# Side-chain changes in a minibinder against a carboxypeptidase regulatory-like domain

A phenylalanine stood out at this site, set on a long target loop between a pair of glutamates and a pair of leucines. The target was a carboxypeptidase regulatory-like domain-containing protein from Lipacirellulaceae, and the binder was a helical miniprotein of 90 residues.

Target sequence: MAKTGWIARVAWLPAAALIAATLGCGAGPEMAPVEGTVTLDGKPLEFGLVMLHPLKGQVAQGLIGAGGAFSLSTFEPGDGVPFGAYRVSVLCYEGHDPSKASAAKGPEEGFLLGRSLIPLRYSRATSSGLTVDVGPDGVRDLTLALSSRK

Starting design: SEDEADLAEDAQLDEEQYKNKLTLMLYNVLRYLVEKGIMSEEAAEALSAKELAEIVKEFYKKIKAQGKAFVERQKFRLMVEFVKELIAAQ

The two are predicted to dock like this:
């Protein structure tokens, strides 16, 4: 929270609603670390987004980085994932590729995300076929092995 | 061509998939704003999954109130402007 001066002080108006929502929730749920890797057809997925969808509550998420590695958080950076059962979604779009961010055109040129680089079934929690249970020990080697097969 | 592929895909997404895609677009918006010096890297990295979800939720409400044709080709620009307004409100 204290890492970002101007956003932490004022931009919390949308994020201030988040702070107020946190206060309204009272005591937070028990949480644990969740980390892992994502592969597509056996190769690391070098960028993208992993999301964990609970039946009720806040989605946990994390960006995919080098070697397909990801680490999830929910309410605060680095806080892990509340205990519970989750369905997983994964997104990987060509327009999100960080190796091309500095070459990206400005917003006036209508730049969009383009095509998904993985089957769209993975972007819906109920069709991805991916689940995880988070308990007190967490999940440190969650392997999300995706297939380009439909 | 990228715009055409993006618009065609959006037409087949349900509401949750669409919001998930908006979350990814928000990451691109944050990267753009940091690159332009409008937002610090530290500020962008401090945003949690919950905070990003609230930004997407409020943005989604805003674009639903507008005409579909206006929104479909303008989503990235509209989100950039929305985030810049949040920054300016500080």
């Amino acid at each position: 929270m204290a890492k970002t001066g101007w956003i932490a002080r004022v931009a919390w108006l949308p994020a201030a609603a988040l702070i107020a929502a946190t206060l309204g929730c009272g005591a937070g749920p028990e949480m644990a670390p969740v980390e892992g890797t994502v592969t597509l057809d056996g190769k690391p997925l070098e960028f993208g987004l992993v999301m964990l969808h609970p039946l009720k509550g806040q989605v946990a998420q994390g960006l995919i980085g080098a070697g397909g590695a990801f680490s999830l958080s929910t309410f605060e950076p680095g806080d892990g994932v509340p205990f519970g059962a989750y369905r997983v979604s994964v997104l990987c779009y060509e327009g999100h590729d960080p190796s091309k961010a500095s070459a990206a055109k400005g917003p006036e040129e209508g730049f969009l995300l383009g095509r998904s680089l993985i089957p769209l079934r993975y972007s819906r929690a109920t069709s991805s076929g991916l689940t995880v249970d988070v308990g007190p020990d967490g999940v440190r080697d969650l392997t999300l092995a995706l297939s380009s097969r439909k | 061509s990228e715009d055409e592929a993006d618009l065609a895909e959006d037409a087949q997404l349900d509401e949750e998939q669409y919001k998930n895609k908006l979350t990814l677009m928000l990451y691109n918006v944050l990267r753009y704003l940091v690159e332009k010096g409008i937002m610090s890297e530290e500020a962008a990295e401090a945003l949690s999954a919950k905070e990003l979800a609230e930004i997407v939720k409020e943005f989604y409400k805003k674009i639903k109130a507008q005409g579909k044709a206006f929104v479909e080709r303008q989503k990235f620009r509209l989100m950039v402007e929305f985030v810049k307004e949040l920054i300016a409100a500080q």

All the structures and binding outcomes here were computed, and none was measured. In the starting model, binder helix 2 lay across the target from Arg124 to Pro98, the start of helix 4 met the target's Thr74 and Phe75, and helix 5 reached the loop bearing that distinctive residue, Phe111. Each variant was made from the baseline, meaning the best design so far, and compared with it. All changes were in the binder.

## 1. D3N+K21Y+A43L+S48I

Against the target, D3N+K21Y+A43L+S48I made for a far worse predicted binder. Ser48, in a binder loop, had hydrogen-bonded to the backbone of target Phe75, which an isoleucine side chain cannot do. Leu43 lost the alanine's contact with target Ile7, Asn3 had no steady partner, and Tyr21 lay against target Tyr93 and Leu113 as the lysine had. The binder shifted, plausibly for want of the serine hydroxyl, though that change was not isolated.

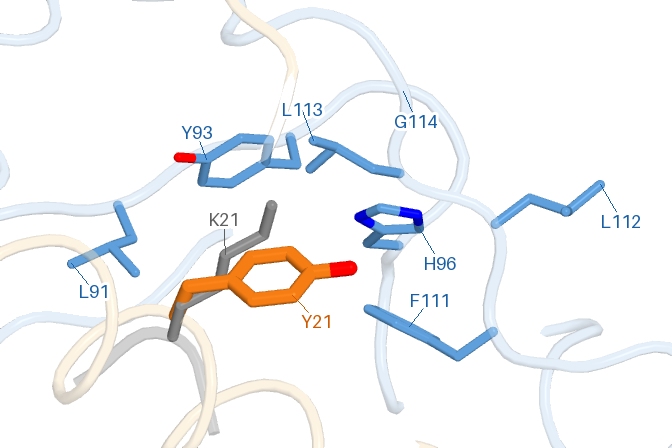
K21Y near Tyr93 and Leu113, with the old side chain in gray, the new one in orange and target residues in blue. Only one of the repeated predictions is pictured each time, with dashes for its possible hydrogen bonds; only those that persist from model to model count as bonds in the text.

## 2. E2L+L24G+E42H+A53R

As a result of E2L+L24G+E42H+A53R, predicted affinity decreased. Leu24 on helix 2 had nestled among target Tyr93, His96 and Leu113, whereas glycine only grazed His96 and may also have loosened the helix. Leu2 removed a negative charge near target Glu94, Arg53 reached target Val59, and position 42 stayed clear of the interface.

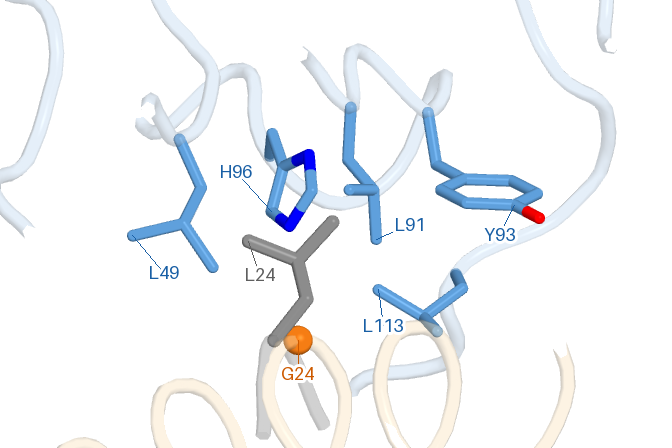
L24G among target Leu49, Tyr93, His96 and Leu113.

## 3. E72Q

The E72Q variant was predicted to bind much more tightly than the baseline. On helix 5, Glu72 had only brushed target Leu112, while glutamine settled against Leu113. A neutral amide is probably easier to place beside these leucines, on a loop that also carries acidic residues. Elsewhere, binder Glu16 traded its hydrogen bond to target His53 for one to the Ala125 backbone and a contact with Arg124. This variant became the baseline.

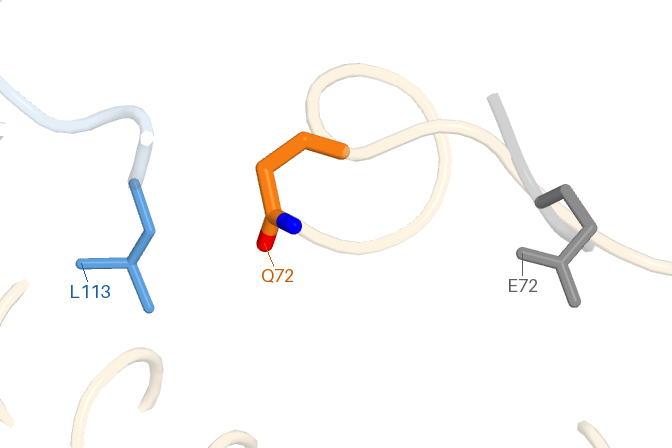
E72Q beside target Leu113, with the old binder laid onto the new pose.

## 4. Q17Y

Q17Y made for a far worse binder in the prediction. Gln17 on helix 2 had hydrogen-bonded to target Ser123, Arg124 and the backbone of Leu120. Tyrosine still touched those residues but bonded to target Tyr93 instead, and binder Leu13 came away from Leu120. The ring apparently could not stand in for an amide that both donates and accepts hydrogen bonds.

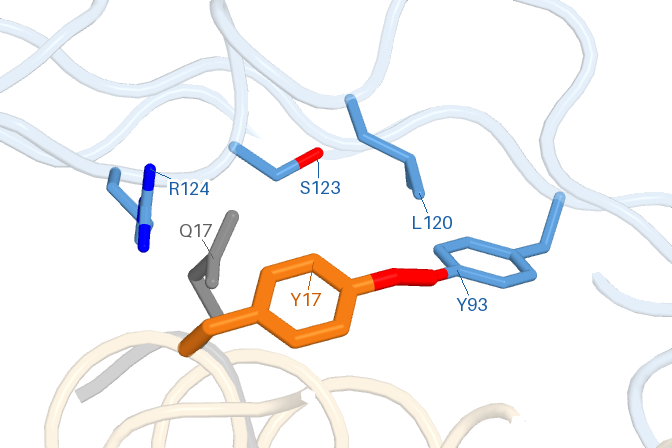
Q17Y with target Tyr93, Leu120, Ser123 and Arg124.

## 5. E9R

With E9R, predicted affinity held. Glu9 on helix 1 had rested against target Tyr93 and hydrogen-bonded to the Ser116 backbone. Arginine gave up both and lay alongside target Arg115 despite their like charges. Tolerance of a charge reversal suggested that the glutamate's contacts contributed little, and the baseline stayed as it was.

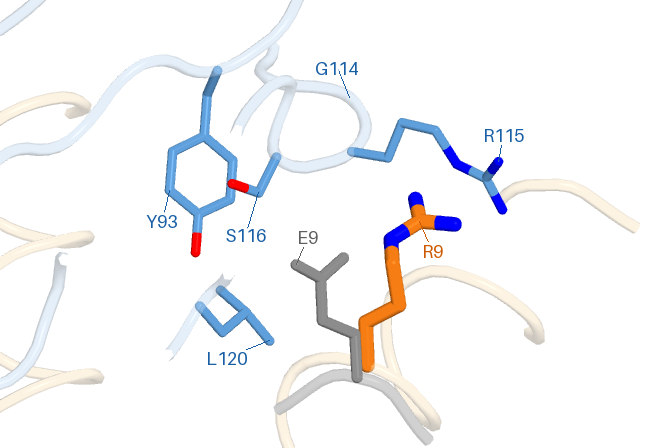
E9R near target Tyr93, Arg115 and Ser116.

## 6. T23I+Y27F+F76L+R77W

The T23I+Y27F+F76L+R77W variant was expected to bind more loosely than the baseline. On helix 2, Ile23 and Phe27 kept their nonpolar contacts around target Leu49, but the hydrogen bond to Gln61 went with the tyrosine hydroxyl. On helix 5, Leu76 no longer reached target Phe111, and Trp77 replaced a salt bridge to Glu108 with a hydrogen bond. Binder Arg73 also lost its salt bridge to target Glu109, so the cost could have arisen in several places.

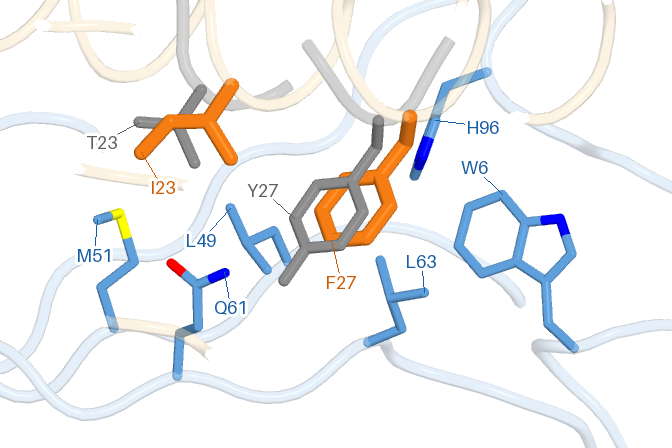
Y27F+T23I facing target Leu49, Met51, Gln61 and Leu63.

## 7. Q17H

Against the target, Q17H gave a worse predicted binder. Like tyrosine, histidine hydrogen-bonded to target Tyr93 and merely leaned on Leu120, Ser123 and Arg124. Binder Glu16 gained a bond to target Thr126, which did not make up the difference. Polarity alone seemed insufficient here, perhaps because a rigid ring cannot place its nitrogens where glutamine placed its amide.

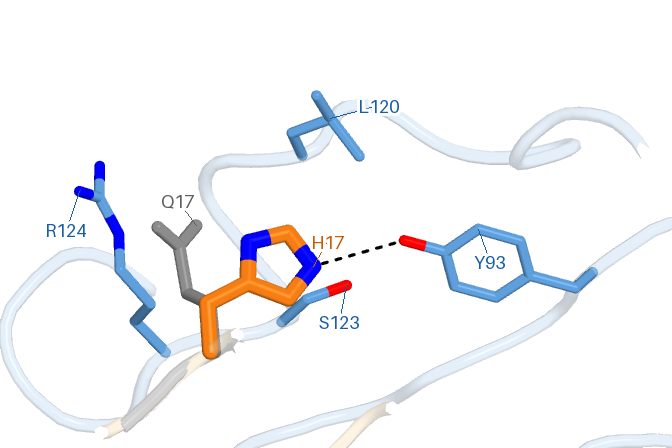
Q17H amid target Tyr93, Leu120, Ser123 and Arg124.

## 8. E9Q+Q12L+E45F+F76M

As a result of E9Q+Q12L+E45F+F76M, computed affinity fell. On helix 1, Gln9 only skimmed the target and Leu12 lost the glutamine's contact with target Leu120. Phe45 found target Arg9 and Leu13, while Met76 kept target Phe111 and Leu112 but left Glu108. Binder Arg73 lost its salt bridges to target Glu108 and Glu109, a possible contributor that echoed variant 6.

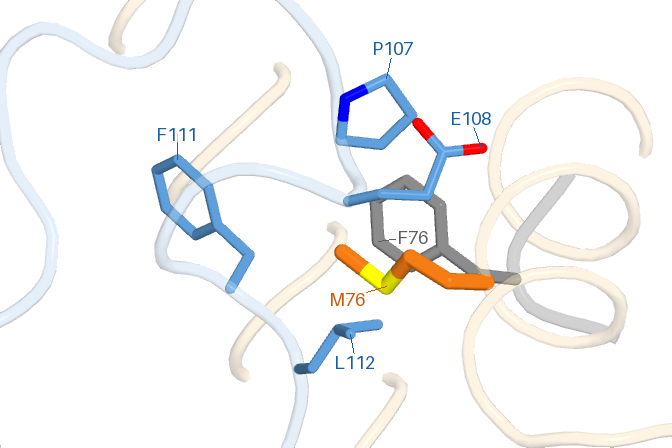
F76M against target Pro107, Glu108, Phe111 and Leu112.

## 9. L13F+Y32S+Q72L+F76L

The L13F+Y32S+Q72L+F76L variant came out far below the baseline in predicted binding. It could not be placed reliably on the target, so there were no new contacts to interpret. In the baseline, Leu13 had touched target Leu120, while Tyr32, Gln72 and Phe76 all met the target stretch from Phe111 to Leu113. Altering so much of that face at once may have been the cause.

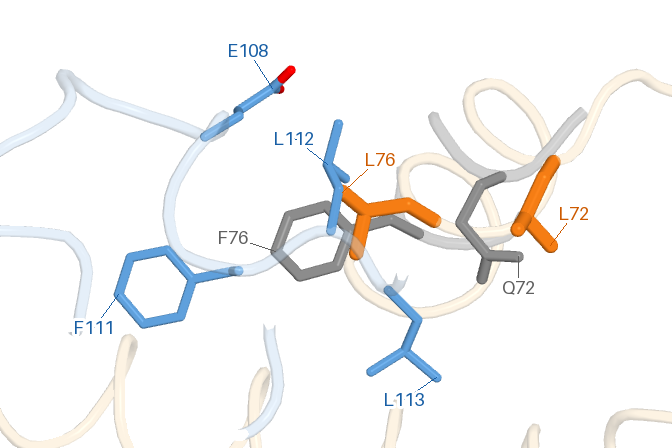
F76L+Q72L near target Glu108, Phe111, Leu112 and Leu113, with the variant laid onto the earlier design's pose.

## 10. Q17W+K21I+E35V+S48A

Q17W+K21I+E35V+S48A made for a much poorer modelled binder, with a displaced pose. Of the glutamine's hydrogen bonds, Trp17 retained only that to target Ser123. Ala48 lost the bond to target Phe75, though its backbone found Gln61. Val35 left target Phe111, and Ile21 preserved the lysine's contacts. Earlier variants pointed toward position 17, and perhaps 48, without settling their shares.

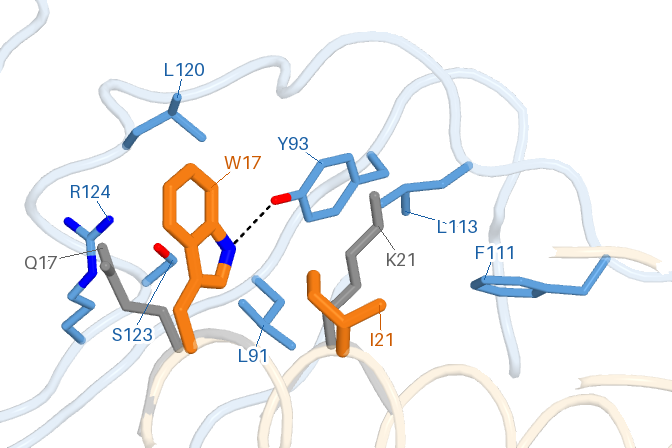
Q17W+K21I with target Tyr93, Leu113, Ser123 and Arg124.

## 11. K21M

After K21M, predicted affinity was about the same. Methionine lay against target Tyr93 and Leu113 just as lysine had, and binder Met25, a turn further along helix 2, regained contact with Leu113. The lysine had probably been working through its hydrocarbon stem, with little help from its charge. The change was not carried forward.

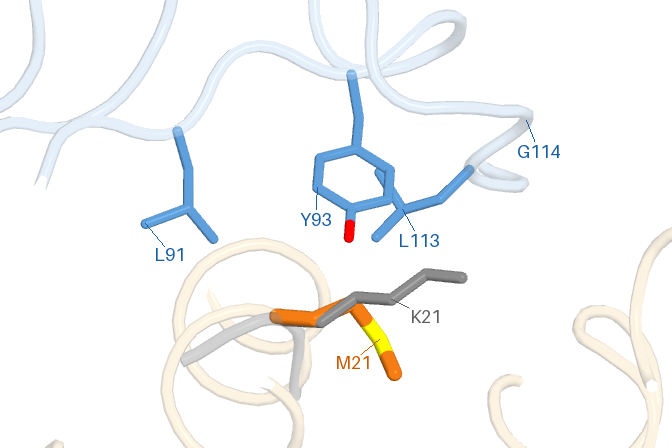
K21M beside target Leu91, Tyr93 and Leu113.

## 12. Q17K

The Q17K variant was predicted to bind far more loosely than the baseline. Lysine made none of the glutamine's hydrogen bonds and brought a positive charge close to target Arg124. The binder moved, and its Asn28 lost a bond to the backbone of target Phe111. Repulsion probably compounded the loss of bonding already seen with tyrosine and histidine.

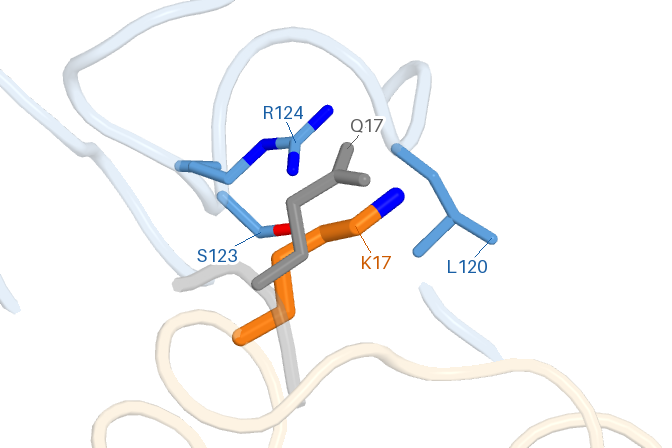
Q17K next to target Leu120, Ser123 and Arg124.

## 13. D14F

Against the target, D14F produced a far worse predicted binder. Asp14, in the loop before helix 2, had formed a salt bridge with target Arg124, and phenylalanine found no lasting contact. The pose changed, and binder Gln17 lost its bond to the backbone of target Leu120. The salt bridge thus appeared to hold this end of the helix in register.

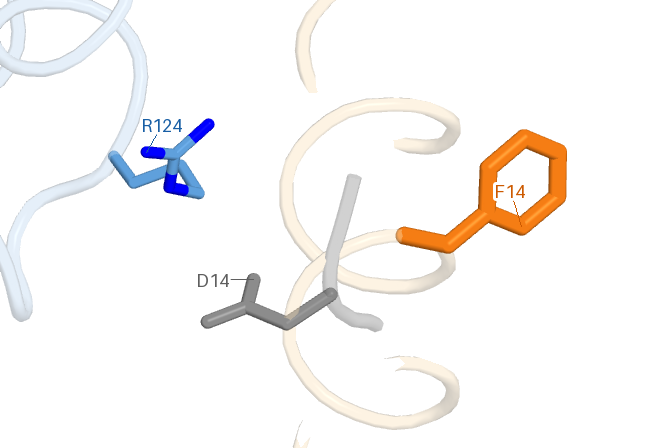
D14F and target Arg124.

## 14. L24S+E45V+A46L+F76L

As a result of L24S+E45V+A46L+F76L, predicted affinity dropped sharply. Ser24 hydrogen-bonded to target His96 but gave up Leu49 and Tyr93, and Leu76 kept only target Leu112. On helix 3, Val45 met target Pro77 and Leu46 had no steady partner. The binder slid, breaking the bonds from its Tyr27 to target Gln61 and from its Ser48 to target Phe75. The loss could not be assigned to any one change.

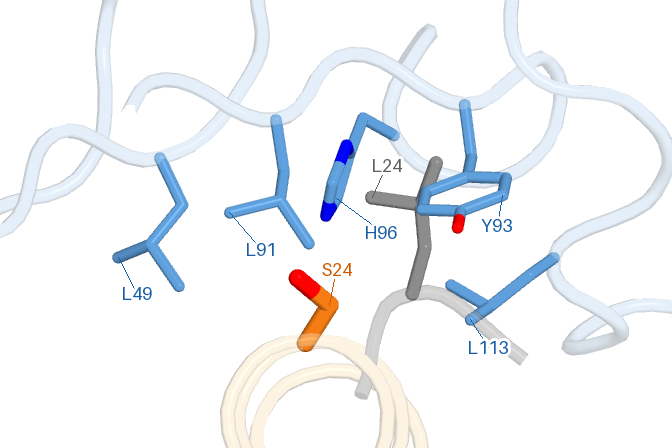
L24S among target Leu49, Tyr93, His96 and Leu113.

## 15. E16Q+A46K+A49K+F76H

The E16Q+A46K+A49K+F76H variant was modelled as much looser than the baseline. Ala49, at the start of helix 4, had sat close enough for a main-chain hydrogen bond with target Thr74. Lys49 bonded to Phe75 instead and the binder shifted, suggesting that its bulk altered the register. Gln16 kept the bond to target Ala125, His76 gained one to the target's Phe111 backbone, and Lys46 made no stable contact.

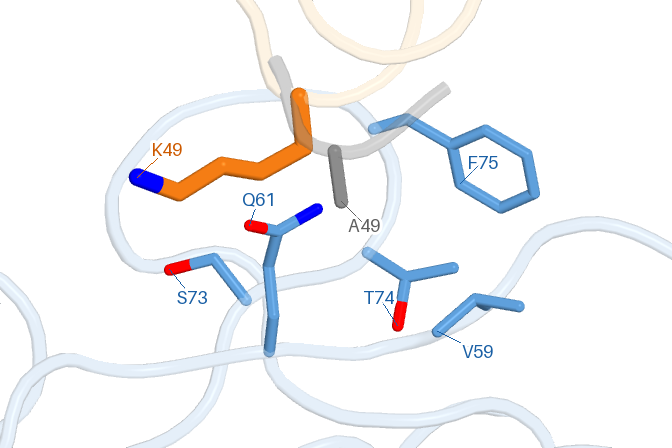
A49K with target Gln61, Ser73, Thr74 and Phe75.

## 16. Y32F+L52M+A53Q+V71T

Against the target, Y32F+L52M+A53Q+V71T made for a better predicted binder. Ala53 on helix 4 had scarcely reached target Gln58, whereas the longer glutamine hydrogen-bonded to Gln61. Phe32 stayed against target Phe111, Met52 remained marginal, and Thr71 lay off the interface. The new bond was the most visible gain, but no variant isolated it, and binder Gln72 meanwhile eased away from target Leu113. All four changes joined E72Q in the baseline.

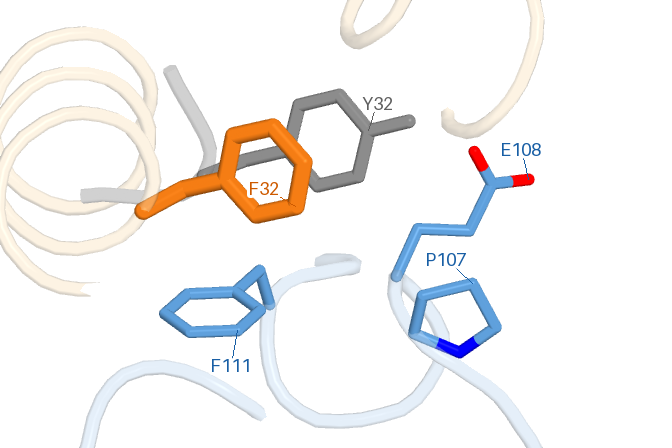
Y32F near target Pro107, Glu108 and Phe111.

## 17. A43T

With A43T, computed affinity held steady. Ala43 on helix 3 had no consistent partner in this baseline, and threonine reached Trp6 near the target's N terminus. That contact lay outside the main site and apparently added little, so the baseline kept alanine.

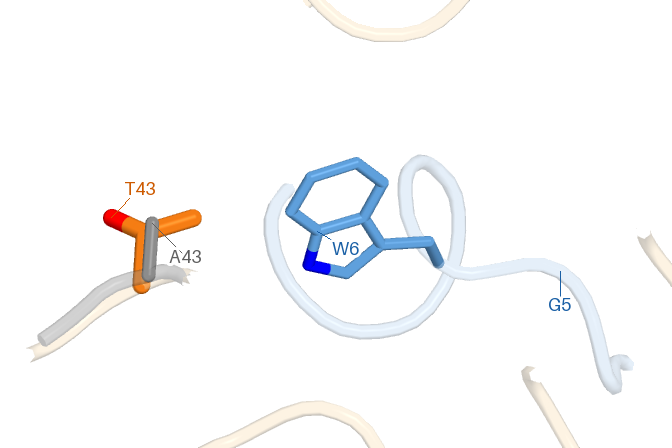
A43T beside target Gly5 and Trp6.

## 18. R77K

The R77K variant was predicted to bind on a par with the baseline. Arg77 on helix 5 had formed a salt bridge with target Glu108, which lysine hardly touched. That particular bridge seemed dispensable, possibly because the positive charge remained and binder Arg73 also served this acidic loop. Arginine was retained.

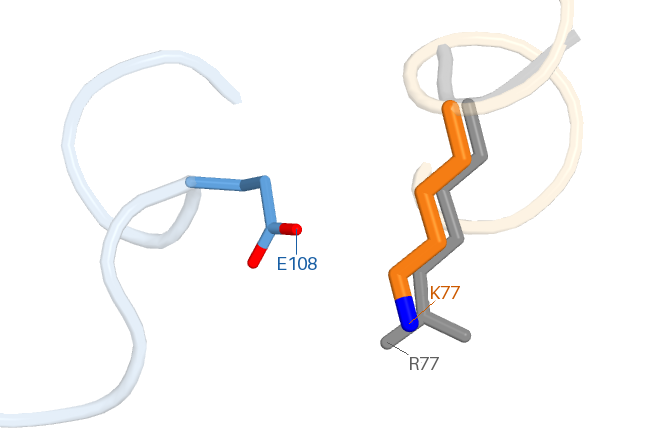
R77K and target Glu108.

## 19. D6N+L24A+L47I+Q72R

D6N+L24A+L47I+Q72R made for an essentially unchanged binder in the prediction and was not kept. Ala24 held on to target His96 but lost Leu49, Tyr93 and Leu113. Arg72 lay against target Leu112 and bonded to the Leu113 backbone, while Asn6 and Ile47 made little or no contact. Either gains elsewhere offset the smaller side chain, or helix-friendly alanine sufficed at position 24 where glycine and serine may not have.

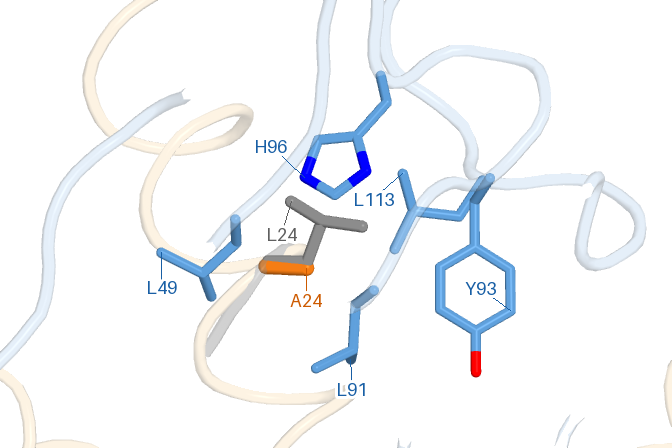
L24A facing target Leu49, Tyr93, His96 and Leu113.

## The best design and what the target wants

The best design carried E72Q from variant 3 and Y32F+L52M+A53Q+V71T from variant 16. Its predicted binding was far better than that of the start, and its interface was modelled with confidence.

Final design: SEDEADLAEDAQLDEEQYKNKLTLMLYNVLRFLVEKGIMSEEAAEALSAKEMQEIVKEFYKKIKAQGKAFTQRQKFRLMVEFVKELIAAQ

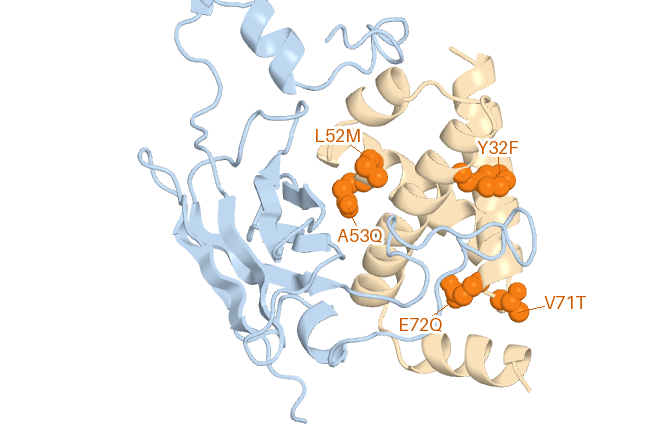
The whole final complex, with the target in pale blue, the binder in pale orange and the side chains that differ from the start as orange spheres.

The predictions most clearly favored a precise polar match around target Ser123 and Arg124: aspartate at binder position 14 for the salt bridge, and glutamine at 17 for its hydrogen bonds. Rings at either position and a positive charge at 17 were the things to avoid. Further along helix 2, they accepted lysine or methionine at 21 against target Tyr93 and Leu113. Leucine at 24 made the fullest contact, although alanine was tolerated alongside other changes.

At the target's Phe111 loop, the predictions strongly favored glutamine over glutamate at binder position 72. The best design set aromatic rings at 32 and 76 against Phe111, and positive side chains at 73 and 77 by the neighboring glutamates. Every variant that replaced Phe76 fared worse, but none changed it alone.

Around target Gln61, Thr74 and Phe75, the favored arrangement had hydroxyls at binder positions 27 and 48, a small residue at 49 and glutamine at 53, all inferred from combined changes. Across the site, the predictions favored preserving well-placed polar groups over trading them for hydrophobic bulk.